Scientist: The target is a bacterial ParE-like toxin domain-containing protein from a type II toxin-antitoxin system: MRTTFKKAFAQFVKKASKPLQLVIEIKVAEVCNNPRIGQQKHGDLQGVFVYKFRFNTQEYLMAYQFDHFAGVTEITWIEFSQIGPHENFYTQLKKSIRFK

The starting nanobody, numbered sequentially along its chain, is: EVQLVESGGGVVQPGGSLRLSCAASGFAIIAHYLYWYRQAAGIERELIASISVLELADYVDSVKGRFTISRDNSENTMYLQMNSLRAEDTGLYYCAAVHAKYPLDANPEKYLYWGQGTLVTVSS

The two are predicted to dock like this:
């Protein structure tokens, strides 16, 4: 399975504190082990999954896509597009998807 | 069976380059922290490079700018590109892996999988 981290995701991780980076590492590993753990989105965000987690009383959202065709048992790729606090998350996510 | 197998070692002249590979079998590396260690004769094994699940790489000062660690999760393989090799780079190079679920600030060596090593000799 191939993993890709889009620019917005990578930039957030680079600016994050070391404790938050370590939590993000664990949460990315959880998604890679079970990509369906996140909530599937619809409408403007069709095909996007969002995984929510808390760290130091702050809620963070992590957006990704993966190969989830019906009948497929082996996922070949996951792409992490956005991570951030809940407040501005979906606004930034829609911007990053449109600039693909 | 869980294995890490290094390859790509050999004899090279100072200033030369080598690319080491670390192939994993029996587990998928995608959720693992990956490491390169080296051991010169009569010296303790030292960590020289690491790469996280997020592909964040880190290096000791003696190899920074000369060595590049990378991972290819689809090939289940990690690499070490070694450029501008020096005599002091001579040694046995090991890859190691630990699952990201284990705390990094605990005793990570307790949870490491180790390879058998590949020999790099830098000599004129």
């Amino acid at each position: 399975m191939r993993t890709t981290f889009k620019k917005a995701f990578a930039q957030f991780v680079k600016k994050a504190s070391k404790p938050l980076q370590l939590v993000i590492e664990i949460k990315v590993a959880e998604v890679c082990n079970n990509p369906r753990i996140g909530q599937q989105k619809h409408g403007d965000l069709q095909g996007v999954f969002v995984y929510k987690f808390r760290f130091n009383t702050q809620e963070y959202l992590m957006a990704y896509q993966f190969d989830h065709f019906a009948g497929v048992t082996e996922i070949t790729w996951i792409e992490f597009s956005q991570i951030g606090p809940h407040e501005n998350f979906y606004t930034q996510l829609k911007k990053s998807i449109r600039f693909k | 069976e869980v294995q890490l197998v290094e390859s790509g070692g050999g004899v090279v002249q100072p200033g030369g380059s080598l690319r080491l590979s670390c192939a994993a079998s029996g587990f998928a590396i995608i959720a693992h922290y990956l490491y390169w260690y080296r051991q010169a004769a009569g010296i303790e094994r030292e960590l020289i490079a690491s790469i996280s699940v997020l592909e964040l790489a880190d290096y000791v000062d003696s190899v920074k700018g000369r060595f590049t660690i990378s991972r290819d999760n689809s090939e289940n393989t990690m690499y070490l590109q070694m450029n501008s090799l020096r005599a002091e780079d001579t040694g046995l190079y090991y890859c190691a892996a630990v699952h990201a679920k284990y705390p990094l600030d605990a005793n990570p060596e307790k949870y490491l999988y180790w390879g058998q090593g590949t020999l790099v000799t830098v000599s004129s």

Colleague: Every structure and binding outcome we discuss is computed rather than measured.

Scientist: What does the first replacement, E55G in the binder's CDR2, do?

Colleague: Predicted binding is reduced. Glu55 only grazes the target's Phe5, yet with glycine the nanobody has no reliable placement. So light a contact hardly explains that; glycine may make the loop too flexible.

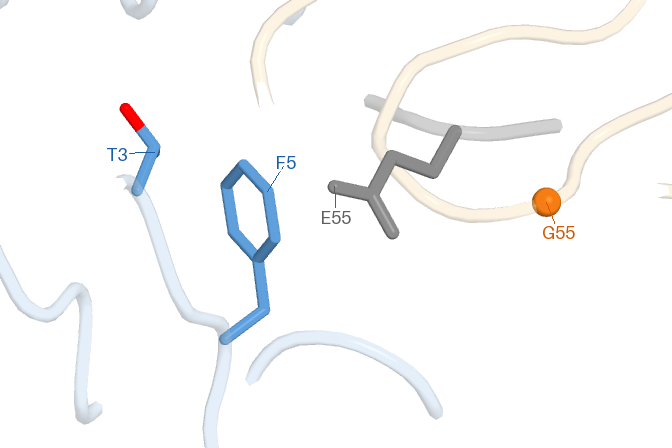
E55G, with the old side chain gray, the new residue orange, and target residues Thr3 and Phe5 blue. These views use one predicted model apiece and draw its polar contacts as dashes; some don't hold up in repeat predictions, and the text doesn't count them.

Scientist: How about I30L, in CDR1?

Colleague: It is expected to hurt. Ile30 rests against the target's Met1 and Cys32, while the leucine variant cannot be placed with confidence. Both residues are hydrophobic, so isoleucine's branching next to the backbone may be what matters.

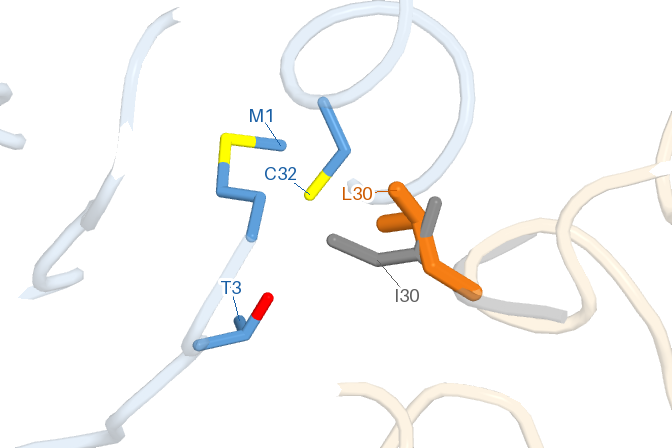
I30L beside target residues Met1, Thr3 and Cys32.

Scientist: And V53I, in CDR2?

Colleague: Predicted binding is essentially unchanged. Ile53 keeps valine's backbone hydrogen bond to target Glu25 but loses the contact with Val28. Binder Ala31 also leaves target Ala29, while binder Asn73 gains a hydrogen bond to target Thr3. These shifts may cancel out, and valine stays.

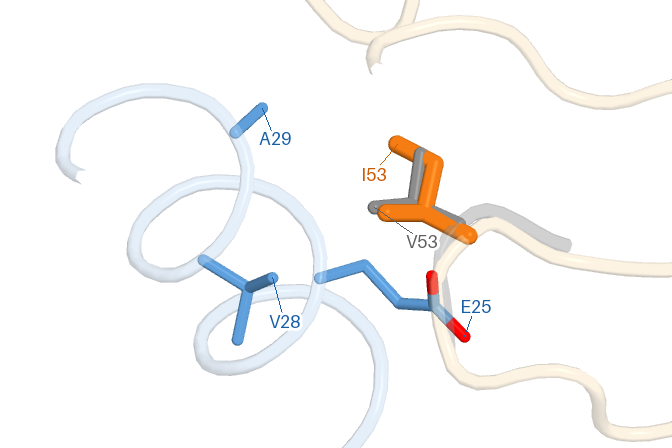
V53I with target residues Glu25, Val28 and Ala29.

Scientist: What happens next door with S52N?

Colleague: That reduces predicted binding. Ser52 hydrogen-bonds to the target's Glu25, and no convincing complex emerges with asparagine. An amide can donate hydrogen bonds too, but it probably reaches too far here.

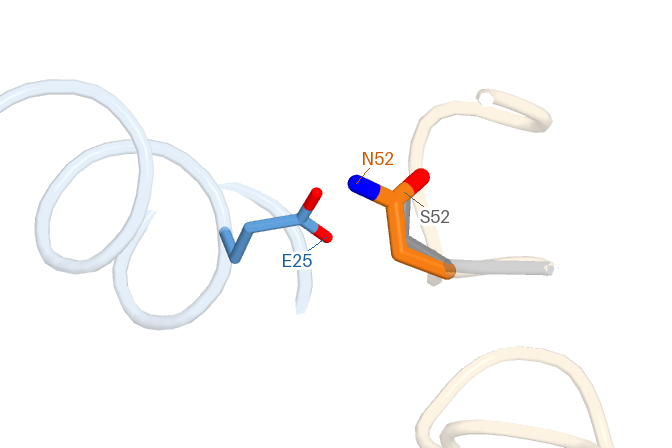
S52N laid onto the earlier design's pose, near target Glu25.

Scientist: Back in CDR1, what about Y33H?

Colleague: Predicted binding is reduced. Tyr33 lies against the target's Glu25, whereas histidine leaves the binding mode uncertain. Its smaller, more polar ring may cover the glutamate's carbon stalk less well.

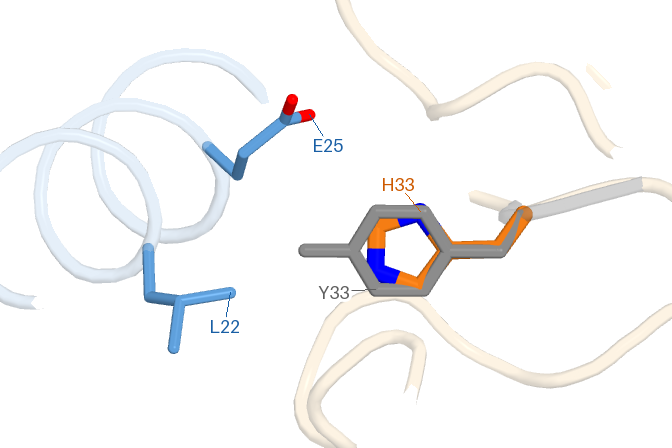
Y33H overlaid on the earlier pose, with target Leu22 and Glu25.

Scientist: How does I30T fare?

Colleague: It is expected to hurt as well. Threonine shares isoleucine's branching, but the fit against target Met1 and Cys32 is no longer predicted with confidence. Taken with leucine, this suggests that both shape and hydrophobic bulk matter.

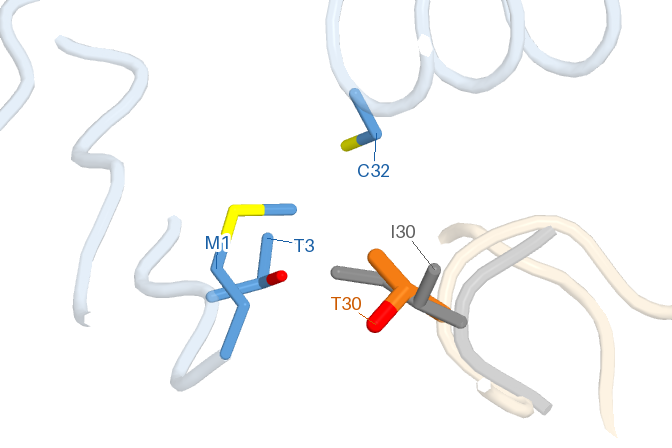
I30T near target residues Met1, Thr3 and Cys32.

Scientist: What does L54K do in CDR2?

Colleague: It reduces predicted binding. Leu54 nestles among the target's Phe5, Val13, Ile24, Glu25 and Val28, with a backbone hydrogen bond to Glu25. Lysine yields no dependable complex, plausibly because burying a charge in this mostly nonpolar patch is costly.

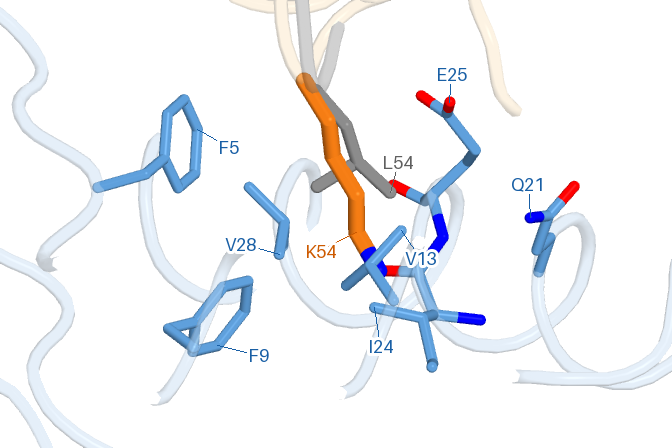
L54K laid onto the earlier pose, among target residues including Phe5, Val13, Ile24 and Val28.

Scientist: And E55D?

Colleague: Predicted binding is reduced, and the nanobody's position becomes uncertain. Aspartate keeps the charge but is a carbon shorter, so reach may matter, though glutamate's faint contact with target Phe5 is thin evidence.

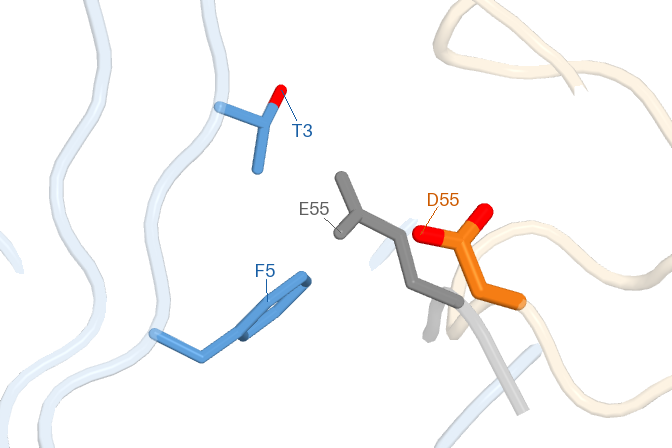
E55D beside target residues Thr3 and Phe5.

Scientist: What comes of A31T, in CDR1?

Colleague: Predicted binding is improved, making this the best design so far, and later rounds carry Thr31. Like alanine, it sits against Ala29 on a target helix. The slightly larger side chain may fit more snugly, but no new contact explains the gain.

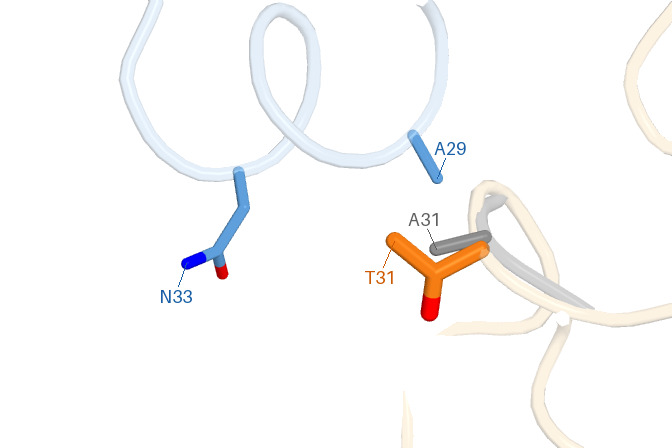
A31T with target residues Ala29 and Asn33.

Scientist: On that background, how does S52H do?

Colleague: It is expected to hurt badly. Serine's hydrogen bond to target Glu25 gives way to an unresolved binding mode. As with asparagine, the likely trouble is a larger group where a small hydroxyl fits.

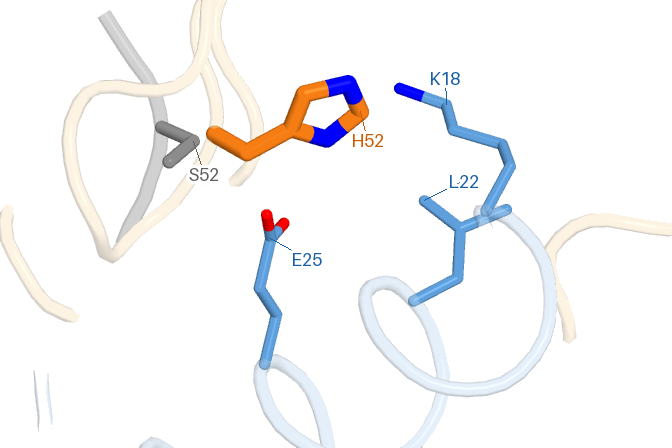
S52H near target residues Lys18, Leu22 and Glu25.

Scientist: What about T31Y?

Colleague: Predicted binding is sharply reduced. Thr31 meets the target's Ala29, but the tyrosine variant finds no clear seat. There may be too little room against the helix for an aromatic ring.

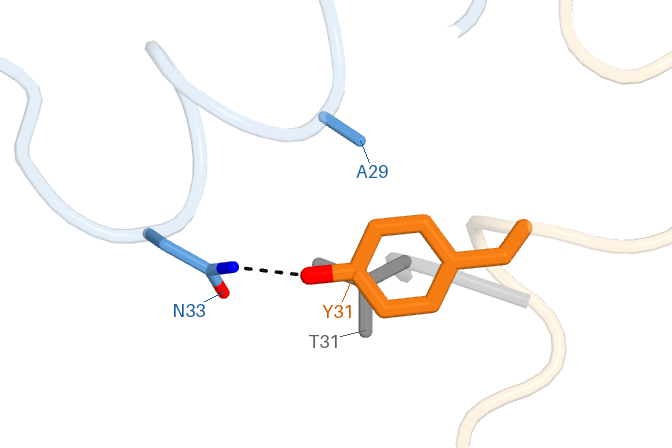
T31Y beside target residues Ala29 and Asn33.

Scientist: And L56T, in CDR2?

Colleague: That greatly reduces predicted binding. Leu56 merely brushes the target's Val13 and Glu25, yet threonine leaves the complex in doubt. The contacts don't account for so large an effect; perhaps leucine supports the loop's shape.

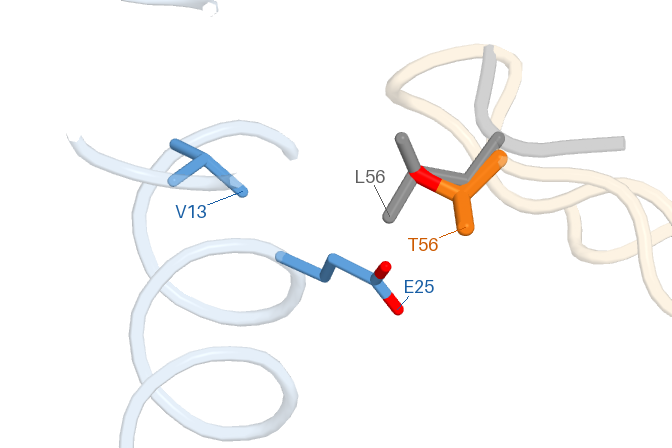
L56T with target residues Val13 and Glu25.

Scientist: What does E55G do now that Thr31 is present?

Colleague: Predicted binding is strongly reduced. In the best design so far, Glu55 leans more fully on the target's Phe5, and glycine again gives no reliable placement. It presumably both removes that support and loosens the loop.

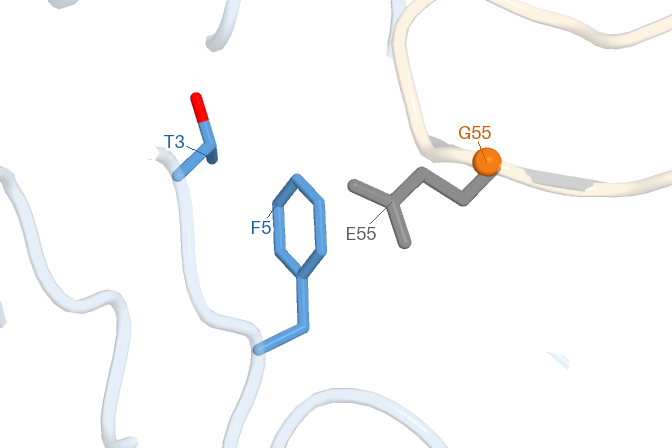
E55G overlaid on the earlier pose, near target Thr3 and Phe5.

Scientist: How does L54N turn out?

Colleague: It is expected to hurt a great deal. Leucine fills the target patch around Phe5, Val13, Ile24 and Val28, while asparagine produces no trustworthy arrangement. The two are roughly similar in shape, which points to polarity as the problem.

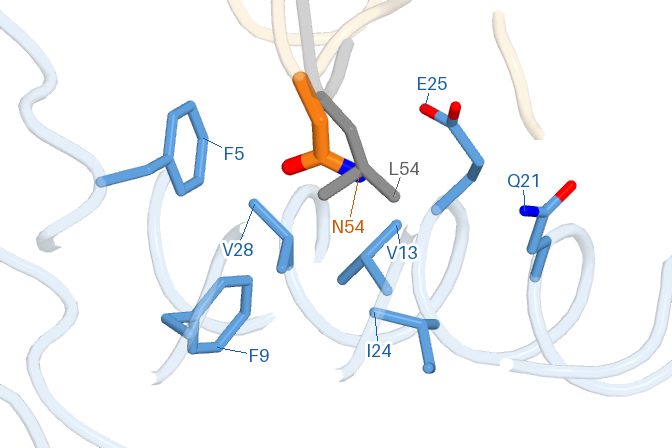
L54N laid onto the earlier pose, with target residues including Phe5, Val13, Ile24 and Val28.

Scientist: Over in CDR3, what about P103L?

Colleague: Predicted binding is greatly improved, and this becomes the best design so far, carrying Thr31 and Leu103. Pro103 has no consistent target contact, and Leu103 only skims the target's Leu22. However, the binder's Leu104 now settles against target Ile26, while its Leu54 loses touch with target Ile24. Proline restricts the backbone, so replacing it may let CDR3 bring the neighbouring leucine onto the helix.

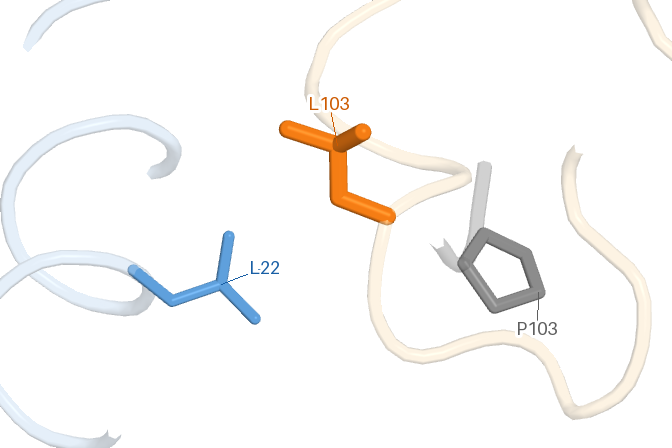
P103L near target residue Leu22.

Scientist: From there, what does T31H do?

Colleague: It reduces predicted binding steeply. Threonine's contact with target Ala29 is replaced by an uncertain fit. Histidine echoes tyrosine, strengthening the inference that rings are too bulky here.

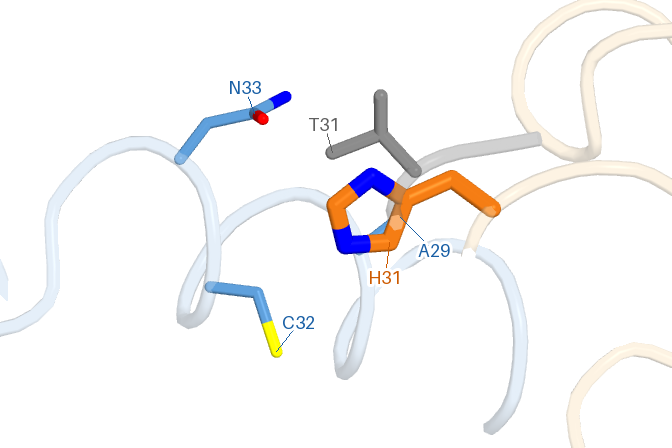
T31H with target residues Ala29, Cys32 and Asn33.

Scientist: And L54K on this background?

Colleague: Predicted binding is much reduced. Leu54 still contacts the target's Phe5, Val13, Glu25 and Val28, and the lysine variant again cannot be positioned reliably. The added CDR3 contact apparently cannot offset a charge in that patch.

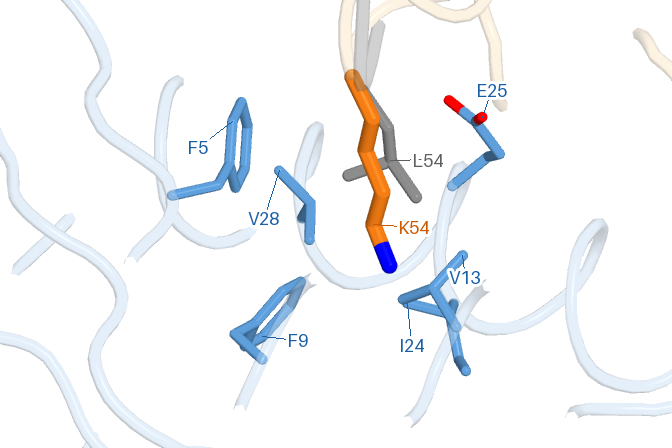
L54K overlaid on the earlier pose, among target residues including Phe5, Val13, Glu25 and Val28.

Scientist: What is the effect of V53R?

Colleague: It is expected to hurt severely. Val53 lies against the target's Val28 and Ala29 and makes a backbone hydrogen bond to Glu25; arginine gives no well-defined complex. Since isoleucine is tolerated, length and charge are the likely obstacles.

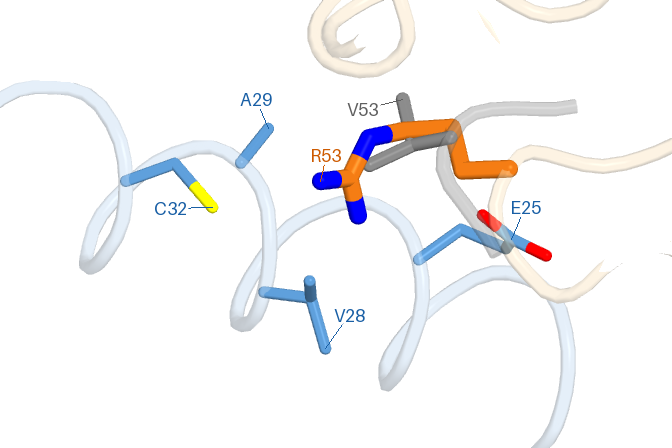
V53R beside target residues Glu25, Val28, Ala29 and Cys32.

Scientist: How about L54G?

Colleague: Predicted binding is heavily reduced, with no convincing placement. Glycine could in principle keep the backbone hydrogen bond to target Glu25, but offers no side chain to Phe5, Val13 or Val28. Alongside lysine and asparagine, it suggests that this position needs hydrophobic bulk.

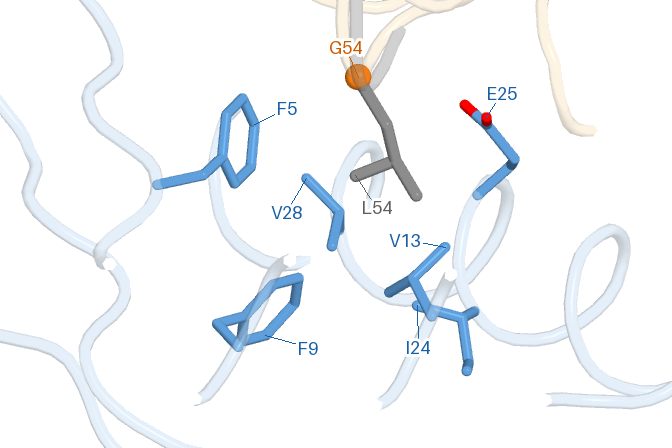
L54G laid onto the earlier pose, with target residues including Phe5, Val13, Glu25 and Val28.

Scientist: Which design comes out best overall?

Colleague: The A31T/P103L variant, with a confidently modelled interface and predicted binding greatly improved over the start: EVQLVESGGGVVQPGGSLRLSCAASGFAIITHYLYWYRQAAGIERELIASISVLELADYVDSVKGRFTISRDNSENTMYLQMNSLRAEDTGLYYCAAVHAKYLLDANPEKYLYWGQGTLVTVSS

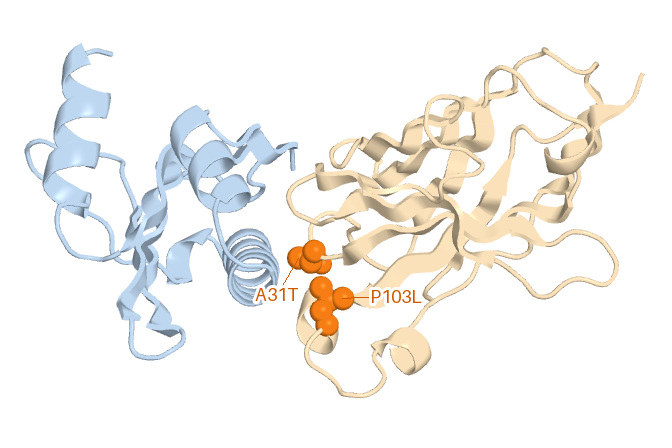
The final complex, with the target pale blue, the binder pale orange and the A31T/P103L side chains as orange spheres.

Scientist: So what does this target want from a binder?

Colleague: The predictions favor hydrogen bonds to the target's Glu25, surrounded by close nonpolar contacts. CDR2 supplies those bonds through the small hydroxyl of Ser52 and the backbone at Val53 and Leu54, while CDR1's Tyr33 rests on the same glutamate. Binder position 53 suits valine or isoleucine, and 54 favors leucine for the target's Phe5, Val13 and Val28. Binder Glu55, which hydrogen-bonds to target Thr3 in the final model, is best kept, as is Leu56.

In CDR1, they favor isoleucine at 30, against target Met1, Thr3 and Cys32, and a compact threonine at 31, against target Ala29. In CDR3, they prefer leucine to proline at 103, with Leu104 lying on the target's Leu22 and Ile26.

For predicted binding, avoid rings at binder position 31, larger residues at 52, long positive side chains at 53 or 54, added polarity at 30, 54 or 56, and shorter side chains at 33, 54 or 55. Even conservative replacements such as I30L and E55D are expected to hurt.